Side-chain changes in a minibinder against an H-NS family protein

The target was an H-NS histone family protein from Rhodobacterales, possibly just one domain of it: MDKDLNQMSQKELEALKADIDQALASLESRRRTEARVAAESAAREHGFSLDELLEMGKARGSRTAKKNPPRYRNPENPTETWTGRGRKPGWIKEALEQGRPLSDLEI

The starting design was a minibinder of 92 residues: SEAAIQREADRLERKLHRVMMRLAEEGLTDELERQHNETADEIMALINNSPPEVGARFAVFLIVFIGTTPLAQDVKELIFELLGKIMNWLNQ

Predicted starting complex, target first:
Amino acid sequence: MDKDLNQMSQKELEALKADIDQALASLESRRRTEARVAAESAAREHGFSLDELLEMGKARGSRTAKKNPPRYRNPENPTETWTGRGRKPGWIKEALEQGRPLSDLEI
Amino acid sequence: SEAAIQREADRLERKLHRVMMRLAEEGLTDELERQHNETADEIMALINNSPPEVGARFAVFLIVFIGTTPLAQDVKELIFELLGKIMNWLNQ
């Protein structure tokens, strides 16, 4: 395709640019499809389907809008809270060492 | 550049792997969830400014990790959230 851009009218150049834009969008779409297929193939190899992956992402997103609220609050510093999950904060450990039940710190 | 994208992808993959290994070993904690979400945000920012193959790279990485590593259910759900974001982005 030996095109001399300097011999083309403005109208011809605009049409060519539109064709190029269309081709680039199609290329991007194909590359995204190929990437998705590669990921789907990996998922099937490990016992997952694409539909399961997409549903899991949507379900988790909905659940994160309802994140686990803090369950405990430091009465001496109300900005310090703990969900009850994971490593105990130092103020929780100190309260337990002093013999306070965890229920005394519940929000 | 392509080389800069590759270097950043390598860095974020190592960072993500470290956090996910801790999630597998320690379970879900407020700190590890925060670290995972920070890393996930960085990964999505990179993917959004990269060719689609970068998103596929991270998706495959997550799938292989989930398929080869015993994980508590809440940890799986957190990791699936990132995987879902990547797959949704790939479907645009």

The site was mostly helical. On the target, an alanine-rich stretch from A35 to A43 adjoined the hydrophobic F48, L50, L53, L54 and M56, flanked by R31, R32 and R36 at one end and R60 and R63 at the other. The binder faced it mainly with its third and fourth helices. Nothing here was measured: the structures were computed, and each effect on binding was judged from a prediction model's assessment of the interface. Every step was compared with its parent sequence, the best design up to then.

The first step, L90I in the binder's fourth helix, was predicted to be advantageous. Leucine had rested against target A35 and R36. Isoleucine kept both and also lay against R32, with a backbone hydrogen bond to it, so its branching may have seated the helix end better. Elsewhere, binder V64 gained contact with target H46, and binder E77 with target R60. L90I entered the parent sequence.

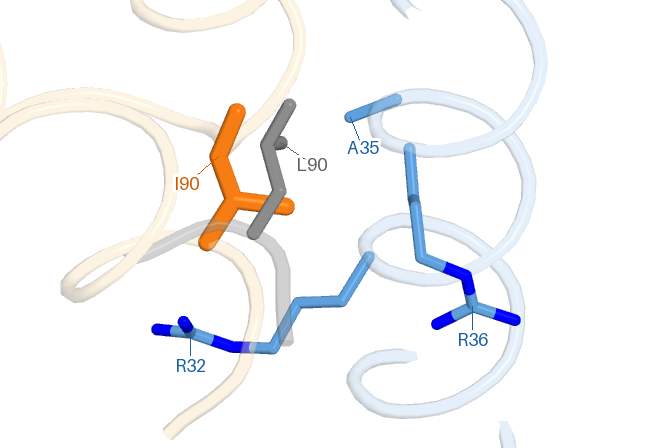
L90I, with the old side chain in gray, the new one in orange, and target R32, A35 and R36 in blue. The close-ups each come from a single predicted structure, whose polar contacts are dashed; the text follows the consensus of the predictions, so the two can differ.

L78Q, in the same helix, left computed binding about the same. Glutamine preserved leucine's contact with target R60 and added a hydrogen bond, which perhaps only repaid the cost of shedding water. The parent sequence kept L78.

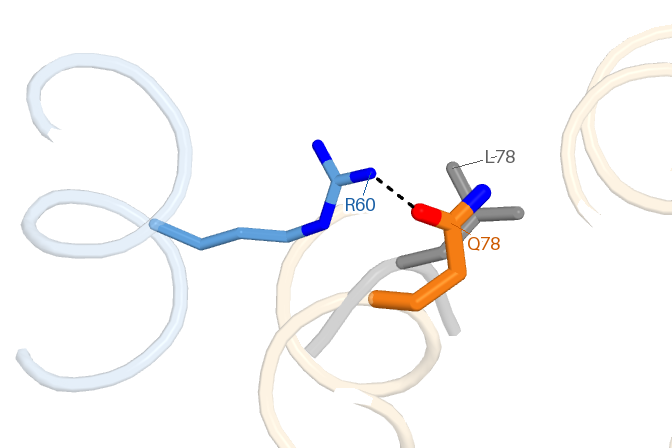
L78Q beside target R60.

E81W, a turn further along, was predicted to be tolerated. A salt bridge to target R60 gave way to an aromatic ring lying against that arginine. The trade appeared roughly even and was not adopted.

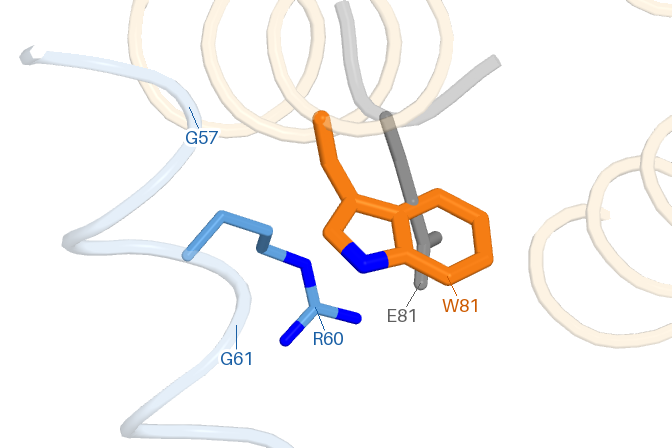
E81W with target G57, R60 and G61.

With P52W and A59M together in the third helix, predicted affinity fell sharply. Binder P52 had nestled against target R31 and R32, while binder A59 had just grazed target A39. The model could no longer place the binder reliably. Either larger side chain might have crowded the interface, and both were dropped.

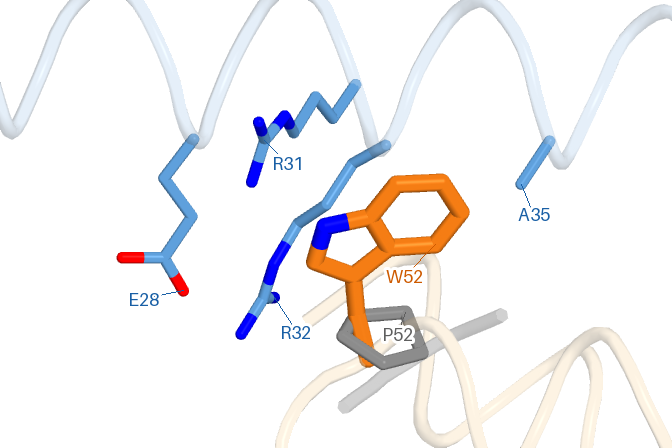
P52W near target E28, R31, R32 and A35.

Pairing A59V with I90L made the design far less likely to bind, by the model, and left its docking uncertain. I90L merely restored the starting leucine, which had supported an interface, so valine's extra bulk near target A39 probably contributed. The parent sequence stood.

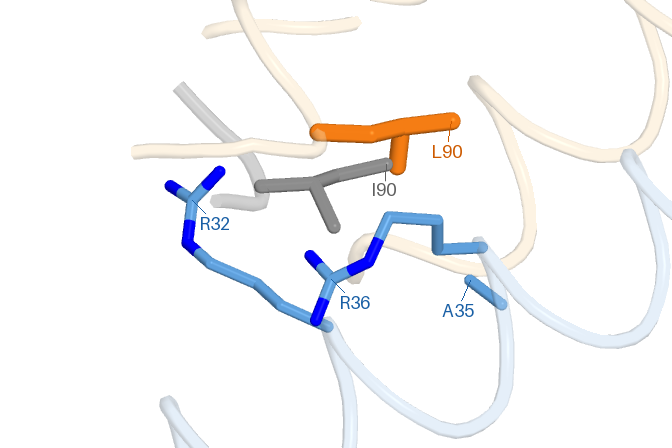
I90L with target R32, A35 and R36.

T29Y, in a binder loop, made no appreciable difference to predicted affinity. Neither side chain held a lasting contact with the target, and threonine stayed.

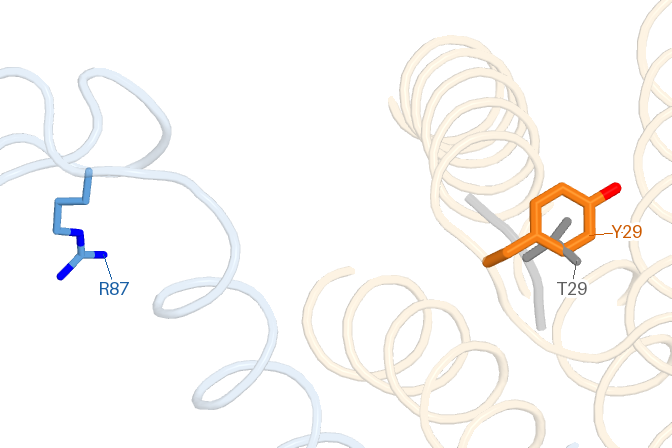
T29Y shown with target R87.

I90S was predicted to be severely damaging. Isoleucine had fitted against target R32, A35 and R36, whereas the serine variant yielded no dependable complex. A small polar group presumably could not replace the hydrocarbon surface that leucine or isoleucine offered. I90 remained.

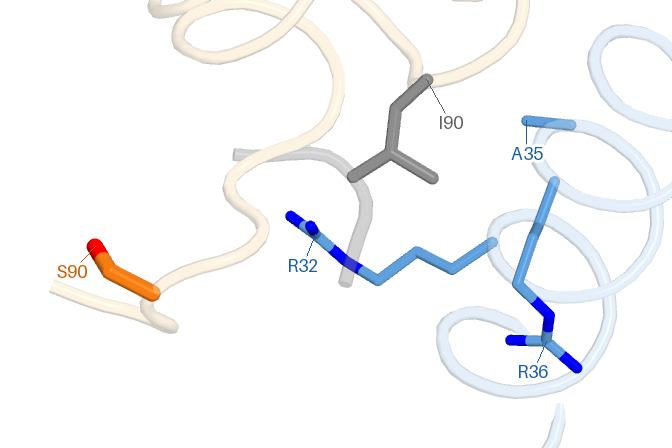
I90S laid onto the earlier design's pose, with target R32, A35 and R36.

With N91D, near the end of the fourth helix, computed binding went up. Asparagine had only brushed target R36, but aspartate settled against it and formed a salt bridge. Because the two side chains are nearly the same size, the negative charge was the likely reason. N91D was carried forward.

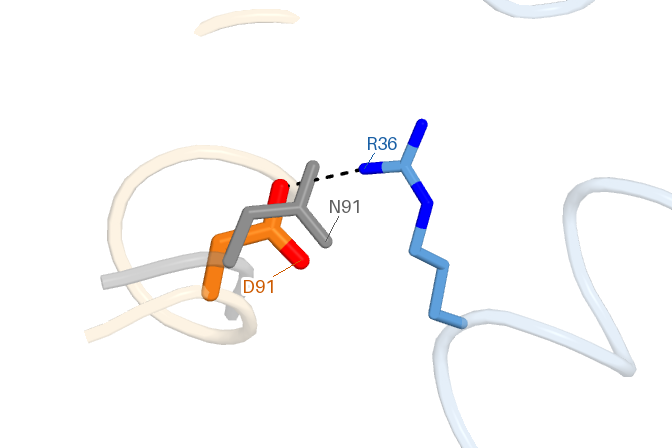
N91D beside target R36.

Q73W, early in that helix, was predicted to be neutral. Tryptophan turned a glancing contact with target M56 into a fuller one, while binder D30 lost its contacts with target T83 and R85, outside the main site. The substitution was set aside.

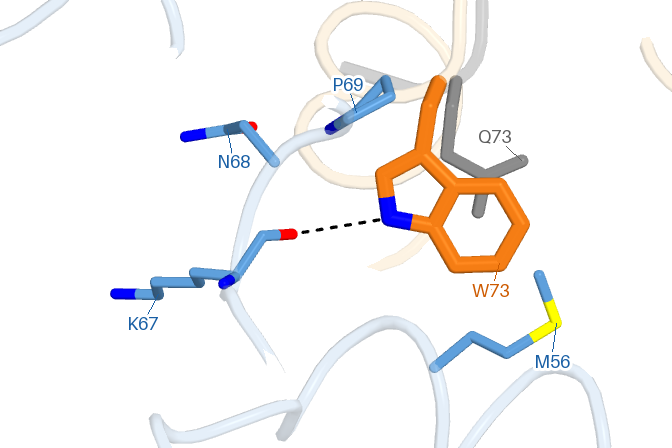
Q73W with target M56, K67, N68 and P69, the old binder laid onto the new pose.

I63F, in the third helix, sent computed binding steeply down. Isoleucine had sat against target A39, A42 and A43, and with phenylalanine the model found no trustworthy arrangement. Alanines let helices approach closely, which probably left no room for a rigid ring. The parent sequence retained I63.

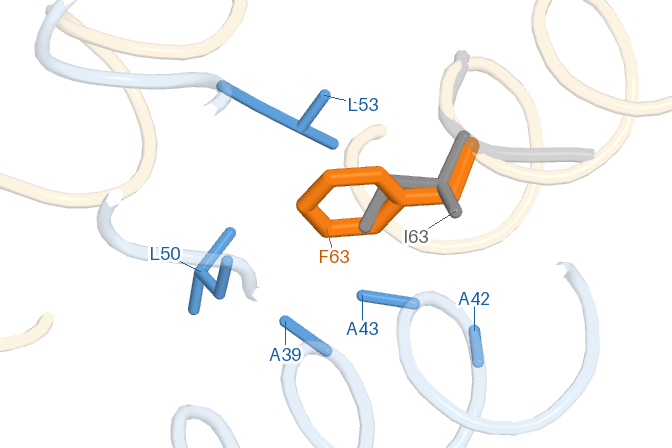
I63F laid onto the earlier design's pose, among target A39, A42, A43, L50 and L53.

With P52A, predicted affinity fell. Alanine still met target R31 and R32, and binder E53 and W89 even gained contact with those arginines, though binder D30 lost its partners. The contacts did not clearly explain the decline; proline's rigidity may have helped shape the start of the third helix. P52 stayed.

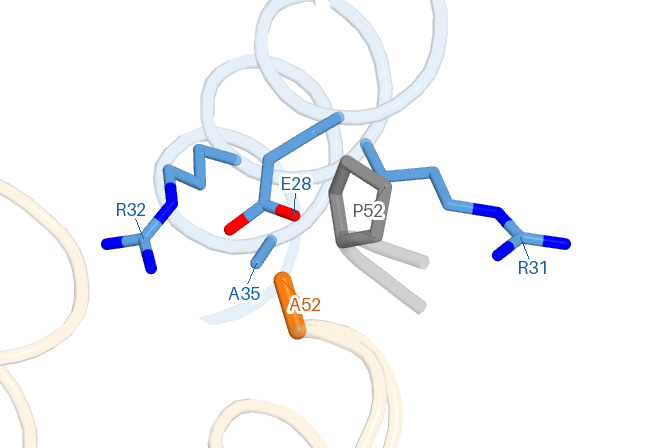
P52A with target E28, R31, R32 and A35.

The loop substitution L28F was predicted to be tolerated. Both side chains only skimmed target R60, so the ring found little new surface, and binder D30 again let go of the target. L28F was not kept.

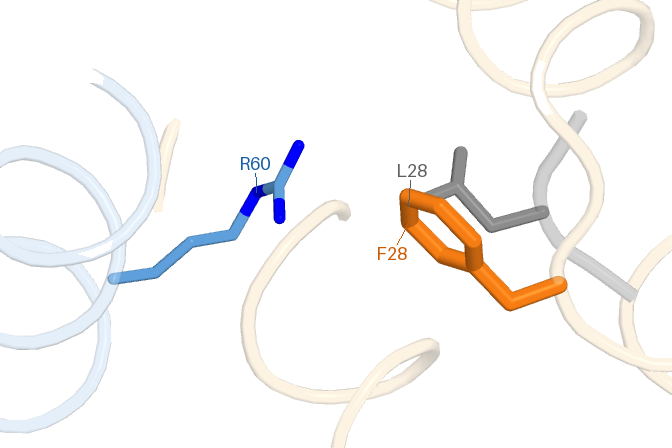
L28F near target R60.

Combining I66V in the third helix with M87F in the fourth was predicted to be strongly damaging. The shorter valine scarcely reached target F48, which isoleucine had leaned on. Phenylalanine kept methionine's target neighbours, R36, A39, L50 and L54, but binder D91 lost its packing against R36, and binder D30 its hydrogen bond to target T83. A gap at one position, crowding at the other, or both could have been responsible. Neither substitution was retained.

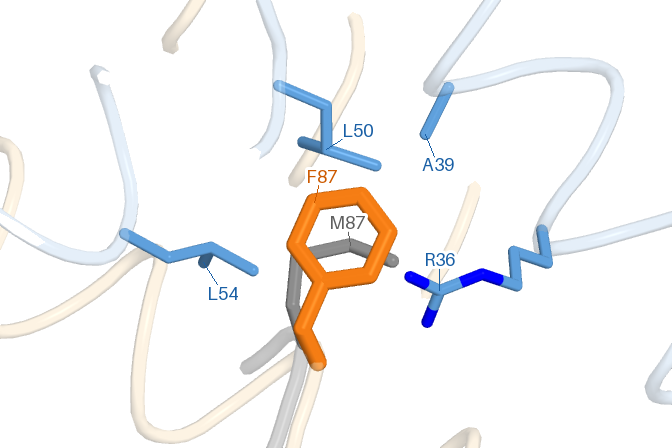
M87F among target R36, A39, L50 and L54.

T68N together with Q73W left the design about as likely to bind, by the model. Binder position 68, in the third helix, stayed at the fringe of target H46. Tryptophan again covered target M56, and binder D30 again lost its contacts. The parent sequence was unchanged.

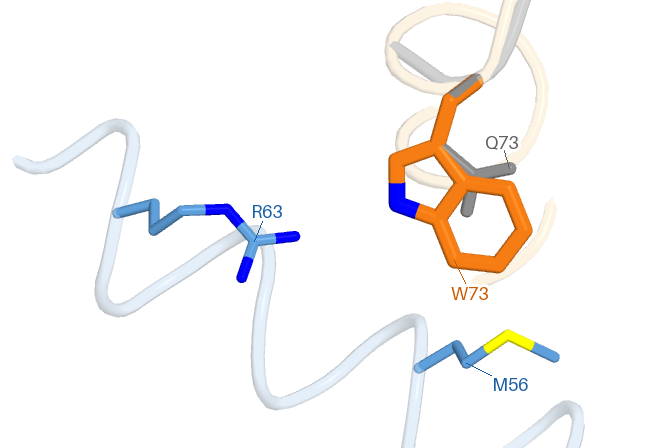
Q73W with target M56 and R63.

D30Q, in the second helix, hardly moved predicted affinity. Aspartate had hydrogen-bonded to target T83 and the backbone of R85, while glutamine made no persistent contact. Those interactions, which had come and gone in earlier steps, therefore seemed to count for little. D30 was left in place.

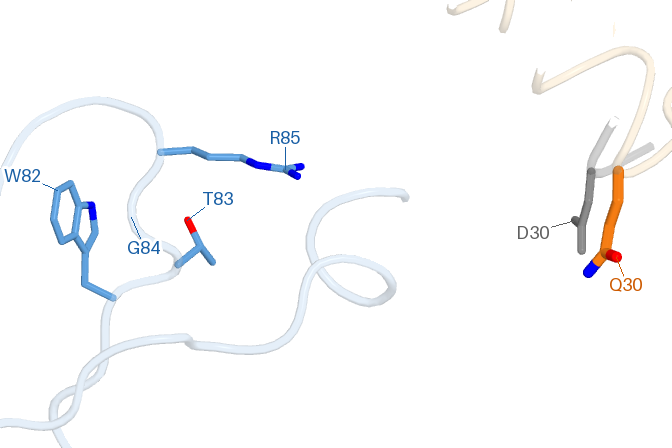
D30Q with target W82, T83, G84 and R85.

With F80A and N88D, both in the fourth helix, predicted affinity rose. Phenylalanine had touched target L53 and M56, and alanine kept only M56. Meanwhile binder I63 reached target L53 and binder E77 reached target M56, as the D30 contacts disappeared. Binder position 88 had no stable partner before or after. Removing the ring may have let the helices settle closer, or the added negative charge may have suited the arginine-rich site from a distance. Neither was tried alone, and both joined the parent sequence.

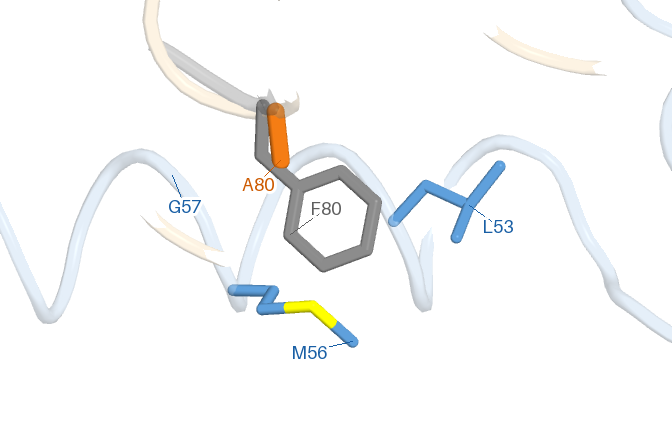
F80A with target L53, M56 and G57.

T68S with G84W left computed binding essentially level. Serine, like threonine, was marginal to target H46. In the fourth helix, where glycine had hardly met target L54, tryptophan spread over L54, G57 and K58, and binder E81 gained target G57 and G61. However, binder I63, M87 and I90 lost contact with target L53, L50 and R36, respectively. Gains and losses apparently cancelled, and the pair was not adopted.

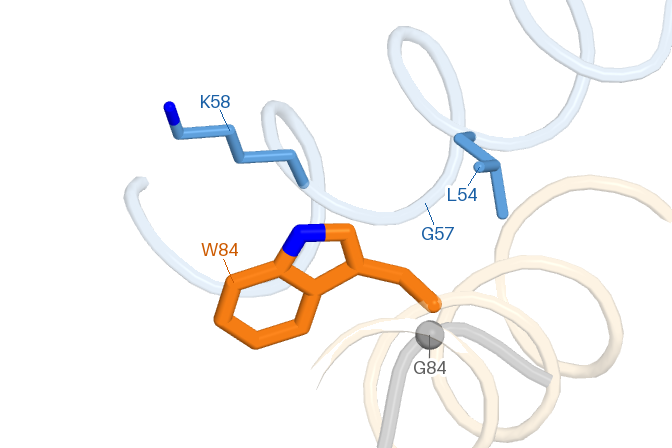
G84W with target L54, G57 and K58.

The best design overall carried F80A, N88D, L90I and N91D, and was far more likely to bind than the start, by the model: SEAAIQREADRLERKLHRVMMRLAEEGLTDELERQHNETADEIMALINNSPPEVGARFAVFLIVFIGTTPLAQDVKELIAELLGKIMDWIDQ

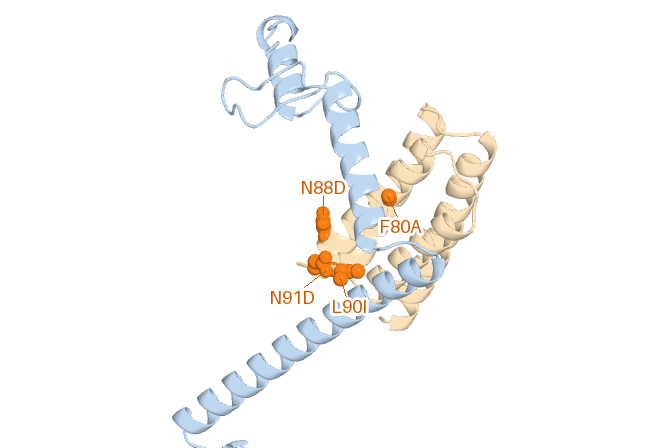
The final complex, with the target in pale blue, the binder in pale orange, and side chains that differ from the start as orange spheres.

The predictions favored a closely fitted hydrophobic core with acidic edges. In the binder's third helix, A56, V60 and I63 followed the target's alanine-rich stretch, while V64 and I66 met target H46 and F48. In the fourth, L83 and M87 engaged the target's leucines, and position 90 did best with isoleucine, ahead of leucine and far ahead of serine. Proline was preferred to alanine at binder position 52, and a small A80 was favored in company with D88. Around that core, binder E53 paired with target R31, D91 with R36, E33 and E81 with R60, and E77 with R63. The aspartate at 91 improved predicted binding, whereas the charge at 81 was replaceable.

The predictions argued against an aromatic ring at binder position 63 and a small polar residue at 90. Less certainly, since the substitutions came in pairs, they also argued against extra bulk at 52 or 59 and against V66 with F87. Aromatic side chains at 28, 29, 73, 81 or 84 brought no computed advantage, even where they added contact.